Q: The target is the GST N-terminal domain of glutathione S-transferase T2 from Arabidopsis thaliana.

Target sequence: MKLKVYADRMSQPSRAVLIFCKVNEIQFDEILISLGKRQQLSPEFKEINPMGKVPAIVDGRLKLFESHAILIYLSSAYASVV

Starting minibinder: MSKSKRDKIFELLEQIVREQEELASKVRSLEANGELSDKKQDKAYKEYKKKSAPLIAKIYEIINSN

Here is the predicted structure of the unmutated complex.
């Protein structure tokens, strides 16, 4: 099972999540949800985030949206114990 | 971050996940009933934020505690 990050790099909250993953070497699949093509409004994406906004993640069975919640989750679940 | 702090954060995150699932259920119910509108979706989101925002704040308090 692999972390999927649904994002559009045109979105600042999406970039925050993508950068966090890259800086912390968290393995993930970046899945583009093109805001320009209104893909965030598709039924497929709304199964993950009913508000039709990026970013959102799927990690196994977990679906989570809103960048603050996502970042808290990633830092807690993927951060090394120091 | 200590294991105890991590456990508390995960408990609060689980509550946020449940609140997001409740929001999804509400939006899907409105859509199924032909009642979904931008106004009703925004209302459902604001009700969700009333519940989730305090949980986020509690998480930040735990993160910022020394």
């Amino acid at each position: 099972m692999k972390l999927k990050v649904y994002a559009d790099r045109m979105s600042q909250p999406s970039r925050a999540v993508l950068i966090f993953c890259k800086v912390n070497e968290i393995q993930f699949d970046e899945i583009l949800i093109s805001l320009g093509k209104r893909q965030q409004l598709s039924p497929e994406f709304k199964e993950i985030n009913p508000m039709g906004k990026v970013p959102a993640i799927v990690d196994g069975r977990l679906k989570l949206f809103e960048s603050h919640a996502i970042l808290i989750y990633l830092s807690s679940a993927y951060a090394s114990v120091v | 971050m200590s294991k105890s702090k991590r456990d508390k954060i995960f408990e609060l995150l689980e509550q946020i996940v449940r609140e997001q699932e409740e929001l999804a259920s509400k939006v899907r119910s409105l859509e199924a009933n032909g009642e979904l509108s931008d106004k009703k979706q925004d209302k459902a989101y604001k009700e969700y934020k009333k519940k989730s925002a305090p949980l986020i704040a509690k998480i930040y308090e735990i993160i910022n505690s020394n």

A: Every structure and binding effect here is a computed prediction, not a measurement.

Q: Binder Phe10, in helix 1, rests against target Tyr73, Ser76 and Ala77. Where does Phe10Leu stand relative to the starting design?

A: About level in predicted binding, so the start remains the incumbent. Leucine keeps only Ser76, suggesting the ring's extra reach adds little here.

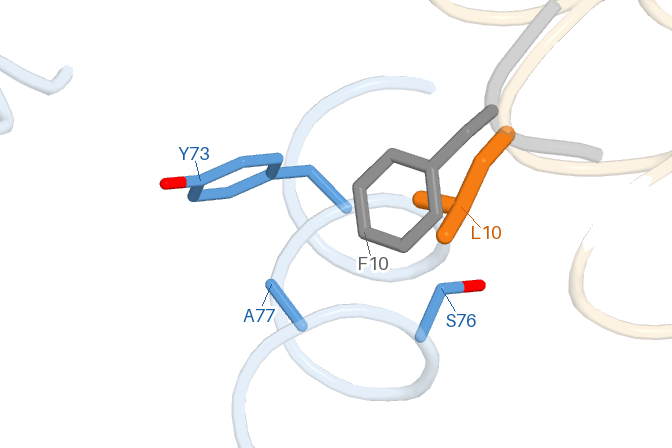
Phe10Leu beside target Tyr73, Ser76 and Ala77, with the old side chain gray, the new orange and target residues blue. The close-ups each come from a single predicted structure, whose polar contacts are dashed; the text counts only contacts that most of the models share.

Q: Neighboring Ile9 grazes target Ile72 and Ser76. Does Ile9Leu hold the target more firmly?

A: No, less firmly by prediction. No reliable pose emerges, so contacts cannot explain why.

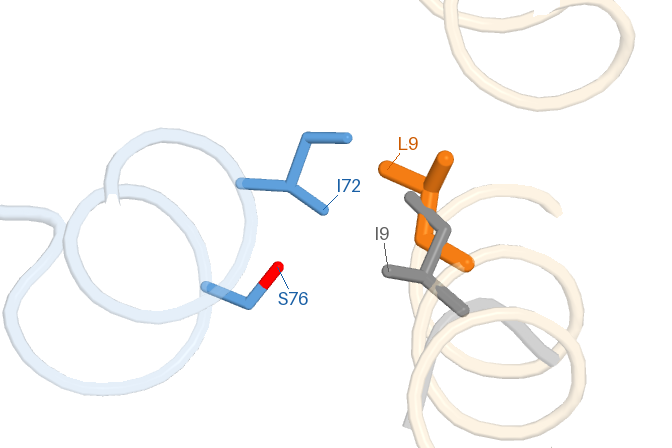
Ile9Leu with target Ile72 and Ser76.

Q: Binder Ala24, in helix 1, sits against target Pro50. Is Ala24Gly worth keeping?

A: Yes, predicted binding improves, making this the incumbent. Glycine only brushes Pro50, but binder Leu23 now meets it, while binder Arg28 loses its hydrogen bond to target Glu47's backbone. Removing the methyl may let the helix settle differently against this loop.

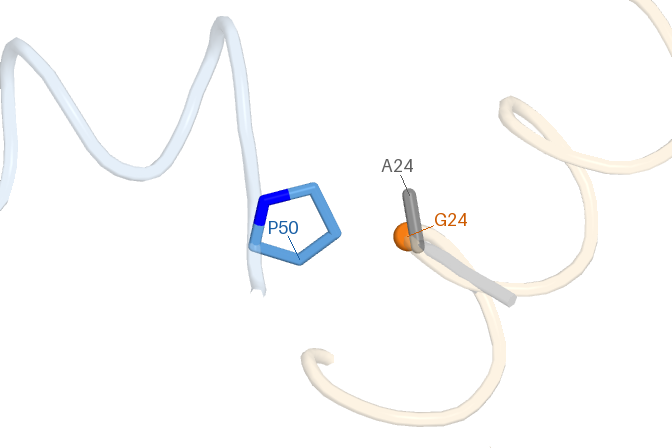
Ala24Gly with target Pro50.

Q: Binder Val17 contacts target Leu62, and Ile56, in binder helix 2, contacts target His68 and Ala69. Where does Val17Tyr with Ile56Gln stand?

A: Far behind the incumbent in predicted binding, with no dependable pose. Tyrosine may crowd its site, or polar glutamine may spoil nonpolar packing.

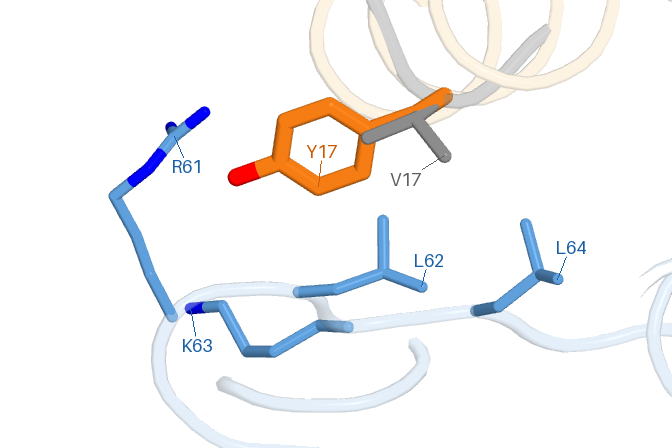
Val17Tyr with target Arg61, Leu62, Lys63 and Leu64.

Q: Binder Tyr60, in helix 2, leans on target Ile72. Does Tyr60Glu tighten the hold?

A: No, the modeled hold is about as firm, and the incumbent stays. Glutamate trades that packing for a hydrogen bond to target His68, apparently an even exchange.

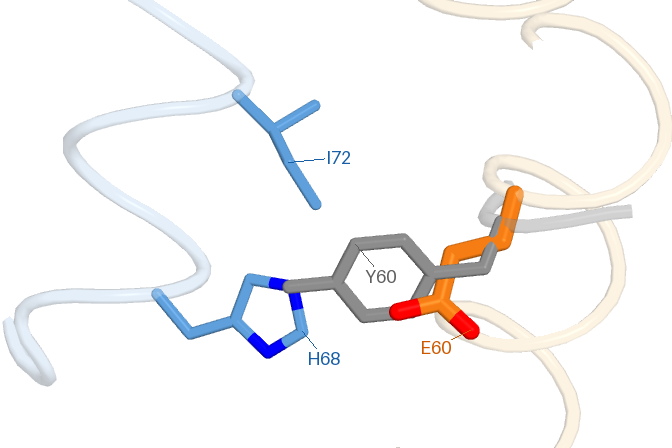
Tyr60Glu with target His68 and Ile72.

Q: Binder Arg6 hydrogen-bonds to target Ser76's backbone and touches Val81; binder Tyr48 contacts and hydrogen-bonds to target Glu66. Is Arg6His with Tyr48Val worth adopting?

A: No, predicted binding declines. Histidine keeps only the backbone bond, and valine meets target Phe65 instead of Glu66. Among other shifts, binder Tyr45 also loses its Glu66 bond, so leaving that carboxylate short of partners may be the cost.

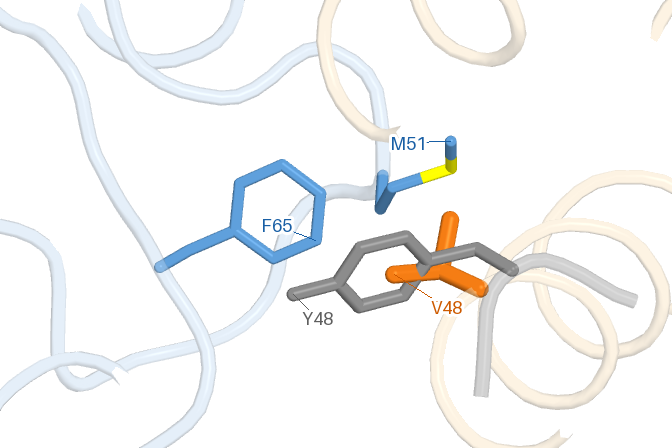
Tyr48Val with target Met51 and Phe65, the old binder overlaid on the new pose.

Q: Binder Ser25 has no stable target contact, while Tyr45 touches target Met51 and hydrogen-bonds to Glu66. How does Ser25Arg with Tyr45Glu compare?

A: It trails the incumbent in the predictions. Arginine finds no steady partner. Glutamate keeps Met51 but loses the bond, and binder Lys49's salt bridge to Glu66 disappears. Repulsion between the carboxylates is a plausible cause.

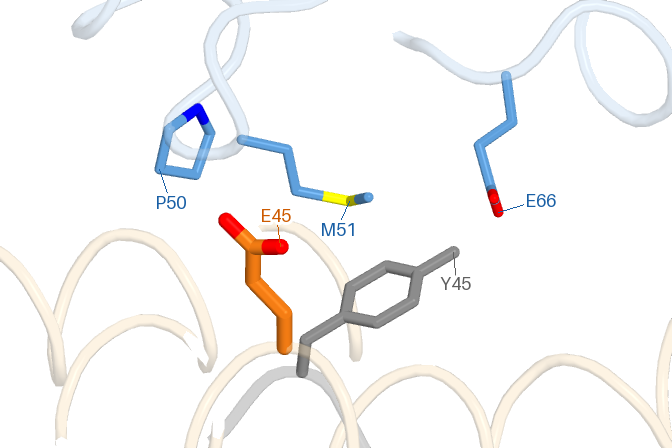
Tyr45Glu with target Pro50, Met51 and Glu66.

Q: Binder Ile16, in helix 1, just reaches target Leu64. Does Ile16Tyr bind more firmly?

A: Yes, more firmly as modeled, and it joins the incumbent. Tyrosine lies against target Leu64 and Ala69 and hydrogen-bonds to Glu66. Its ring probably fills spare room while delivering a hydroxyl to the acid.

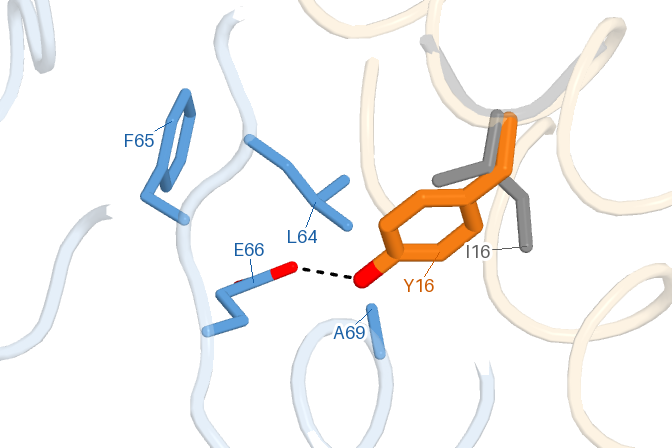
Ile16Tyr with target Leu64, Phe65, Glu66 and Ala69.

Q: Binder Ile9 still skims target Ile72 and Ser76, and binder Phe10 covers target Tyr73, Ser76 and Ala77. Is Ile9Thr with Phe10Leu worth keeping?

A: Yes, computed binding improves, and both carry forward. Threonine's contacts stay faint, while leucine holds Tyr73 and Ser76. A smaller polar residue may suit the interface edge, but Phe10Leu's neutral result comes from an earlier incumbent, so neither mutation earns sole credit.

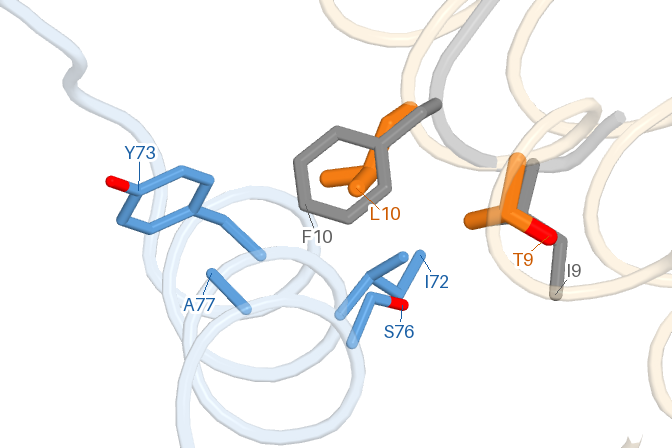
Ile9Thr and Phe10Leu with target Ile72, Tyr73, Ser76 and Ala77.

Q: Binder Leu13, in helix 1, nestles against target Ile72 and Tyr73. Where does Leu13Phe land?

A: Far behind in predicted binding. The ring adds target Leu64 and Ala69, but binder Tyr16 loses a hydrogen bond to target His68, and binder Ile59 leaves Ile72. The bulk may push neighbors out of place.

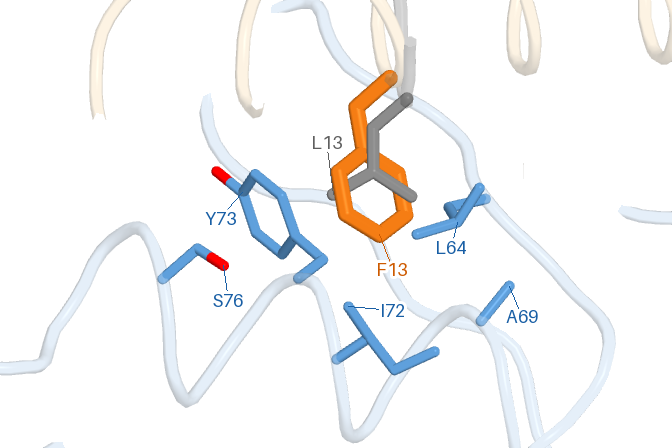
Leu13Phe with target Leu64, Ala69, Ile72 and Tyr73.

Q: Binder Gln41, in helix 2, lies against target Met51. Does Gln41His strengthen the grip?

A: No, the expected grip is much weaker. Histidine still meets Met51, so the contacts leave this unexplained.

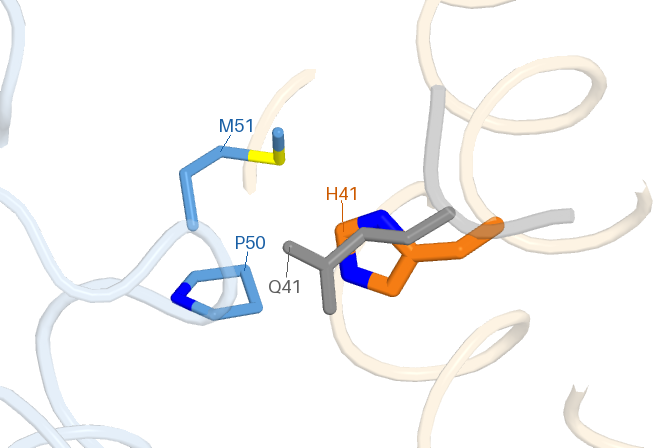
Gln41His with target Pro50 and Met51.

Q: Binder Thr9 brushes target Ile72 and Ser76, and binder Ile59 presses on Ile72. Would Thr9His with Ile59Val be worth taking?

A: No, predicted binding falls sharply. Both new residues contact Ile72, and histidine hydrogen-bonds to target Ser75 and Ser76. However, binder Arg6 and Leu10 lose packing against Ser76, and binder Leu13 against Ile72. The new bonds may displace more valuable packing.

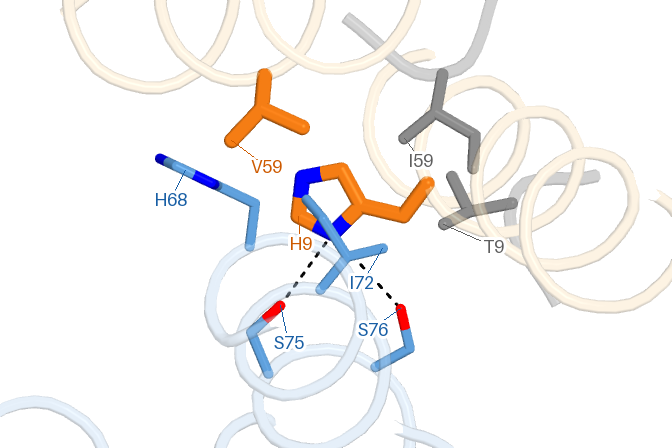
Thr9His and Ile59Val with target His68, Ile72, Ser75 and Ser76.

Q: Binder Gln20, in helix 1, rests on target Phe65 and hydrogen-bonds to its backbone. Where does Gln20His stand?

A: Far behind by prediction, without a trustworthy pose. The shorter, stiffer histidine may be unable to reproduce glutamine's backbone bond.

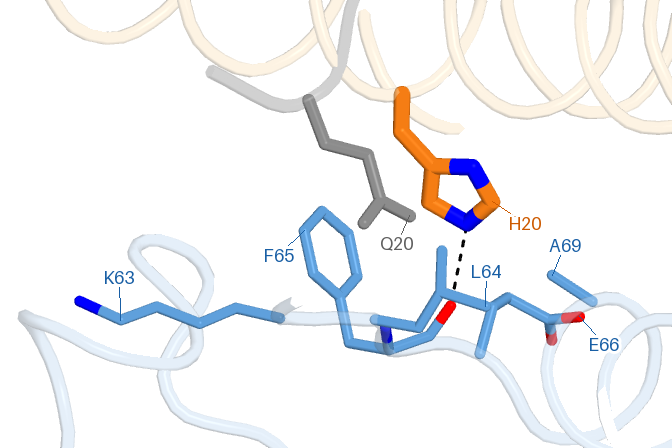
Gln20His with target Leu64, Phe65 and Glu66.

Q: Binder Arg6 touches target Ser76 and bonds to its backbone, while binder Gln41 meets target Met51. Does Arg6Lys with Gln41Leu bind more firmly?

A: No, about as firmly in the model, so the incumbent stays. Lysine only grazes Ser76, and leucine keeps Met51. Both may be tolerated, or their effects may cancel.

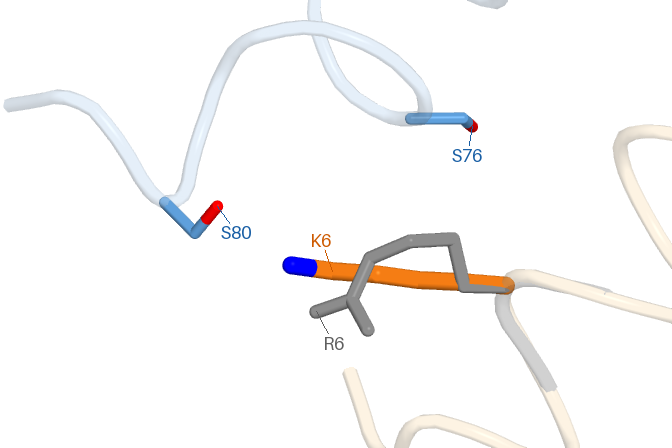
Arg6Lys with target Ser76 and Ser80.

Q: Binder Leu10 contacts target Tyr73 and Ser76; Lys40, in binder helix 2, has no lasting target contact. Is Leu10Phe with Lys40Gly worth adopting?

A: No, modeled binding declines. Phenylalanine regains target Ala77, but binder Arg6 loses packing against Ser76. Glycine may also loosen the helix, though this round cannot separate the effects.

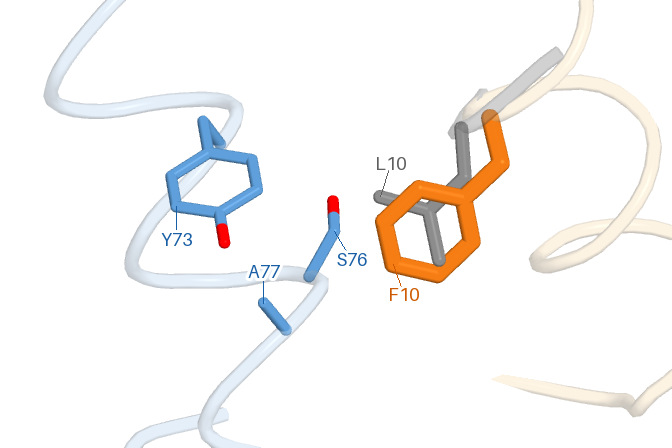
Leu10Phe with target Tyr73, Ser76 and Ala77.

Q: Met1, in the binder's opening loop, lightly touches target Ser76. How does Met1Tyr compare?

A: It falls far behind in computed binding. Tyrosine's contact is equally faint, offering no explanation.

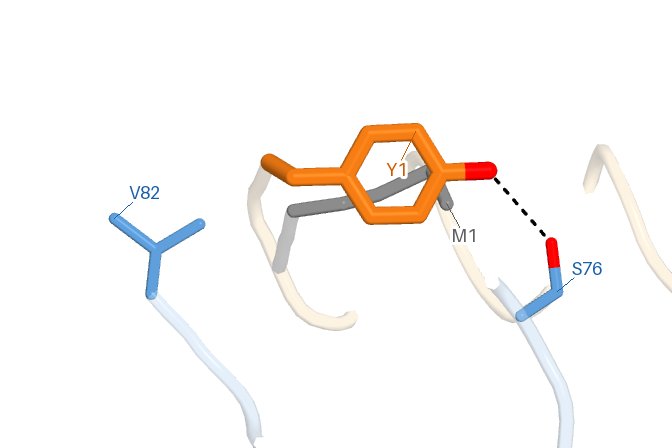
Met1Tyr with target Ser76 and Val82.

Q: Binder Leu13 contacts target Ile72 and Tyr73; binder Tyr45 touches target Met51 and bonds to Glu66. Does Leu13Ile with Tyr45Ile hold more firmly?

A: No, less firmly by prediction. Both isoleucines keep their positions' packing partners, but Glu66 loses that hydrogen bond and its salt bridge with binder Lys49. Contacts with the target's Pro50 loop also thin. Losing tyrosine's hydroxyl and reach plausibly contributes.

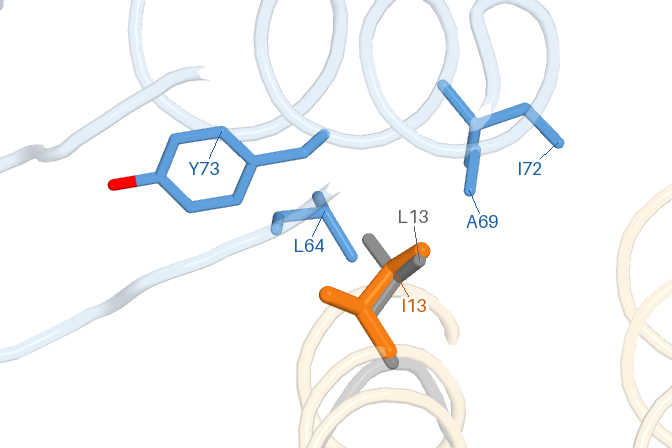
Leu13Ile with target Leu64, Ala69, Ile72 and Tyr73.

Q: Binder Ser25 still lacks a steady target partner, and binder Ile56 now rests on target His68. Is Ser25Arg with Ile56Met worth keeping?

A: Yes, predicted binding improves, and both enter the incumbent. Arginine makes no stable target contact, while methionine reaches target Ala69 and Ile72. Binder Leu10 gains target Ala77 and binder Ile63 gains Ile72, though binder Tyr16 loses target Leu64 and its His68 bond. Flexible methionine may fit the target helix better, but its effect is not isolated.

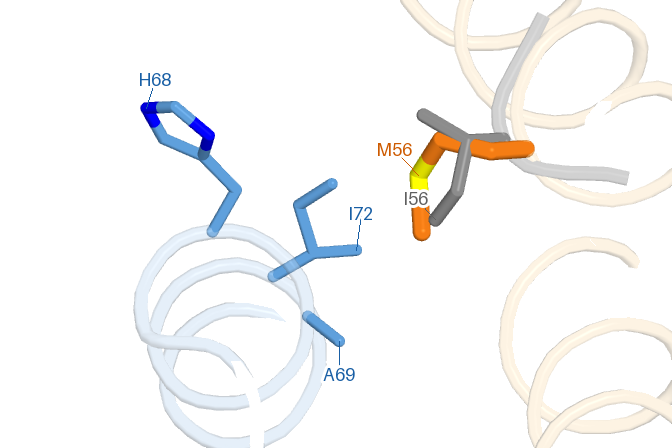
Ile56Met with target His68, Ala69 and Ile72.

Q: Binder Leu23 lies against target Pro50 and Met51, and binder Tyr48 contacts and bonds to target Glu66. Where does Leu23Trp with Tyr48Lys stand?

A: Far behind in the predictions. Tryptophan adds target Phe65 and lysine forms a salt bridge with Glu66, but binder Arg28 loses its bridge to target Glu47 and binder Met56 leaves target Ile72. Such widely separated losses suggest the binder shifts.

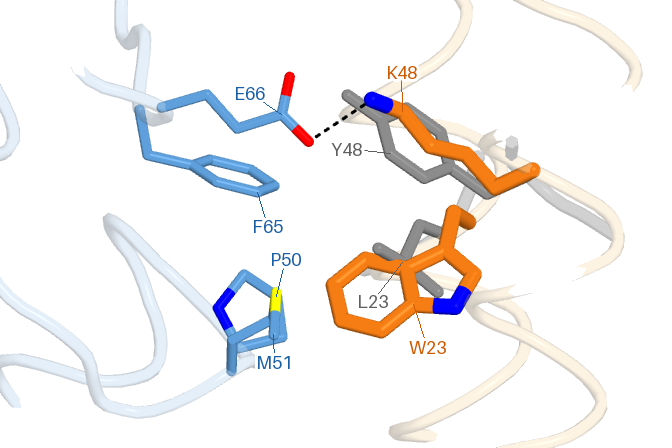
Leu23Trp and Tyr48Lys with target Pro50, Met51, Phe65 and Glu66.

Q: Which design is best overall?

A: The one carrying Ile9Thr, Phe10Leu, Ile16Tyr, Ala24Gly, Ser25Arg and Ile56Met. It is predicted to bind far better than the start, with a confidently modeled interface.

Final sequence: MSKSKRDKTLELLEQYVREQEELGRKVRSLEANGELSDKKQDKAYKEYKKKSAPLMAKIYEIINSN

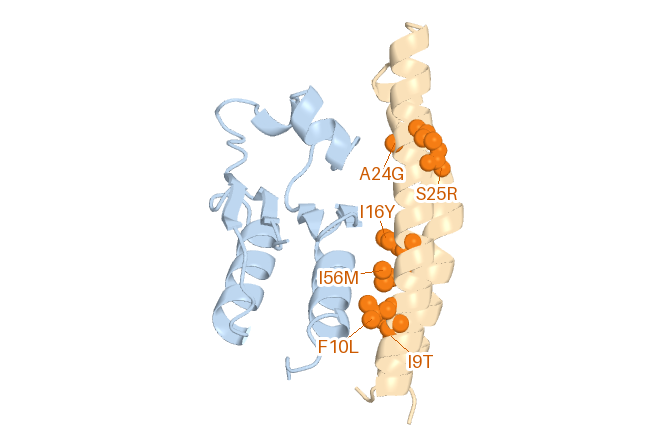
The final complex, with the target pale blue, the binder pale orange and side chains that differ from the start as orange spheres.

Q: What does this target want from a binder?

A: The predictions favor moderately sized nonpolar side chains along the target helix from Ala69 to Ala77, supplied by binder Leu10, Leu13, Met56, Ile59 and Ile63. Binder Val17 covers target Leu62, while binder Leu23 and Val27, beside tiny Gly24, cover the target's Pro50 loop.

They also favor well-placed polar partners: binder Tyr16, Tyr45, Tyr48 and Lys49 around target Glu66, binder Gln20 at target Phe65's backbone, and binder Arg28 opposite target Glu47.

In the binder, they disfavor leucine at 9, phenylalanine at 13, histidine at 20 or 41, and tyrosine at 1. Paired mutations caution, less conclusively, against large rings at 17 or 23 and against replacing Tyr45 or Tyr48. An added contact is no guarantee of better predicted binding when it disturbs existing ones.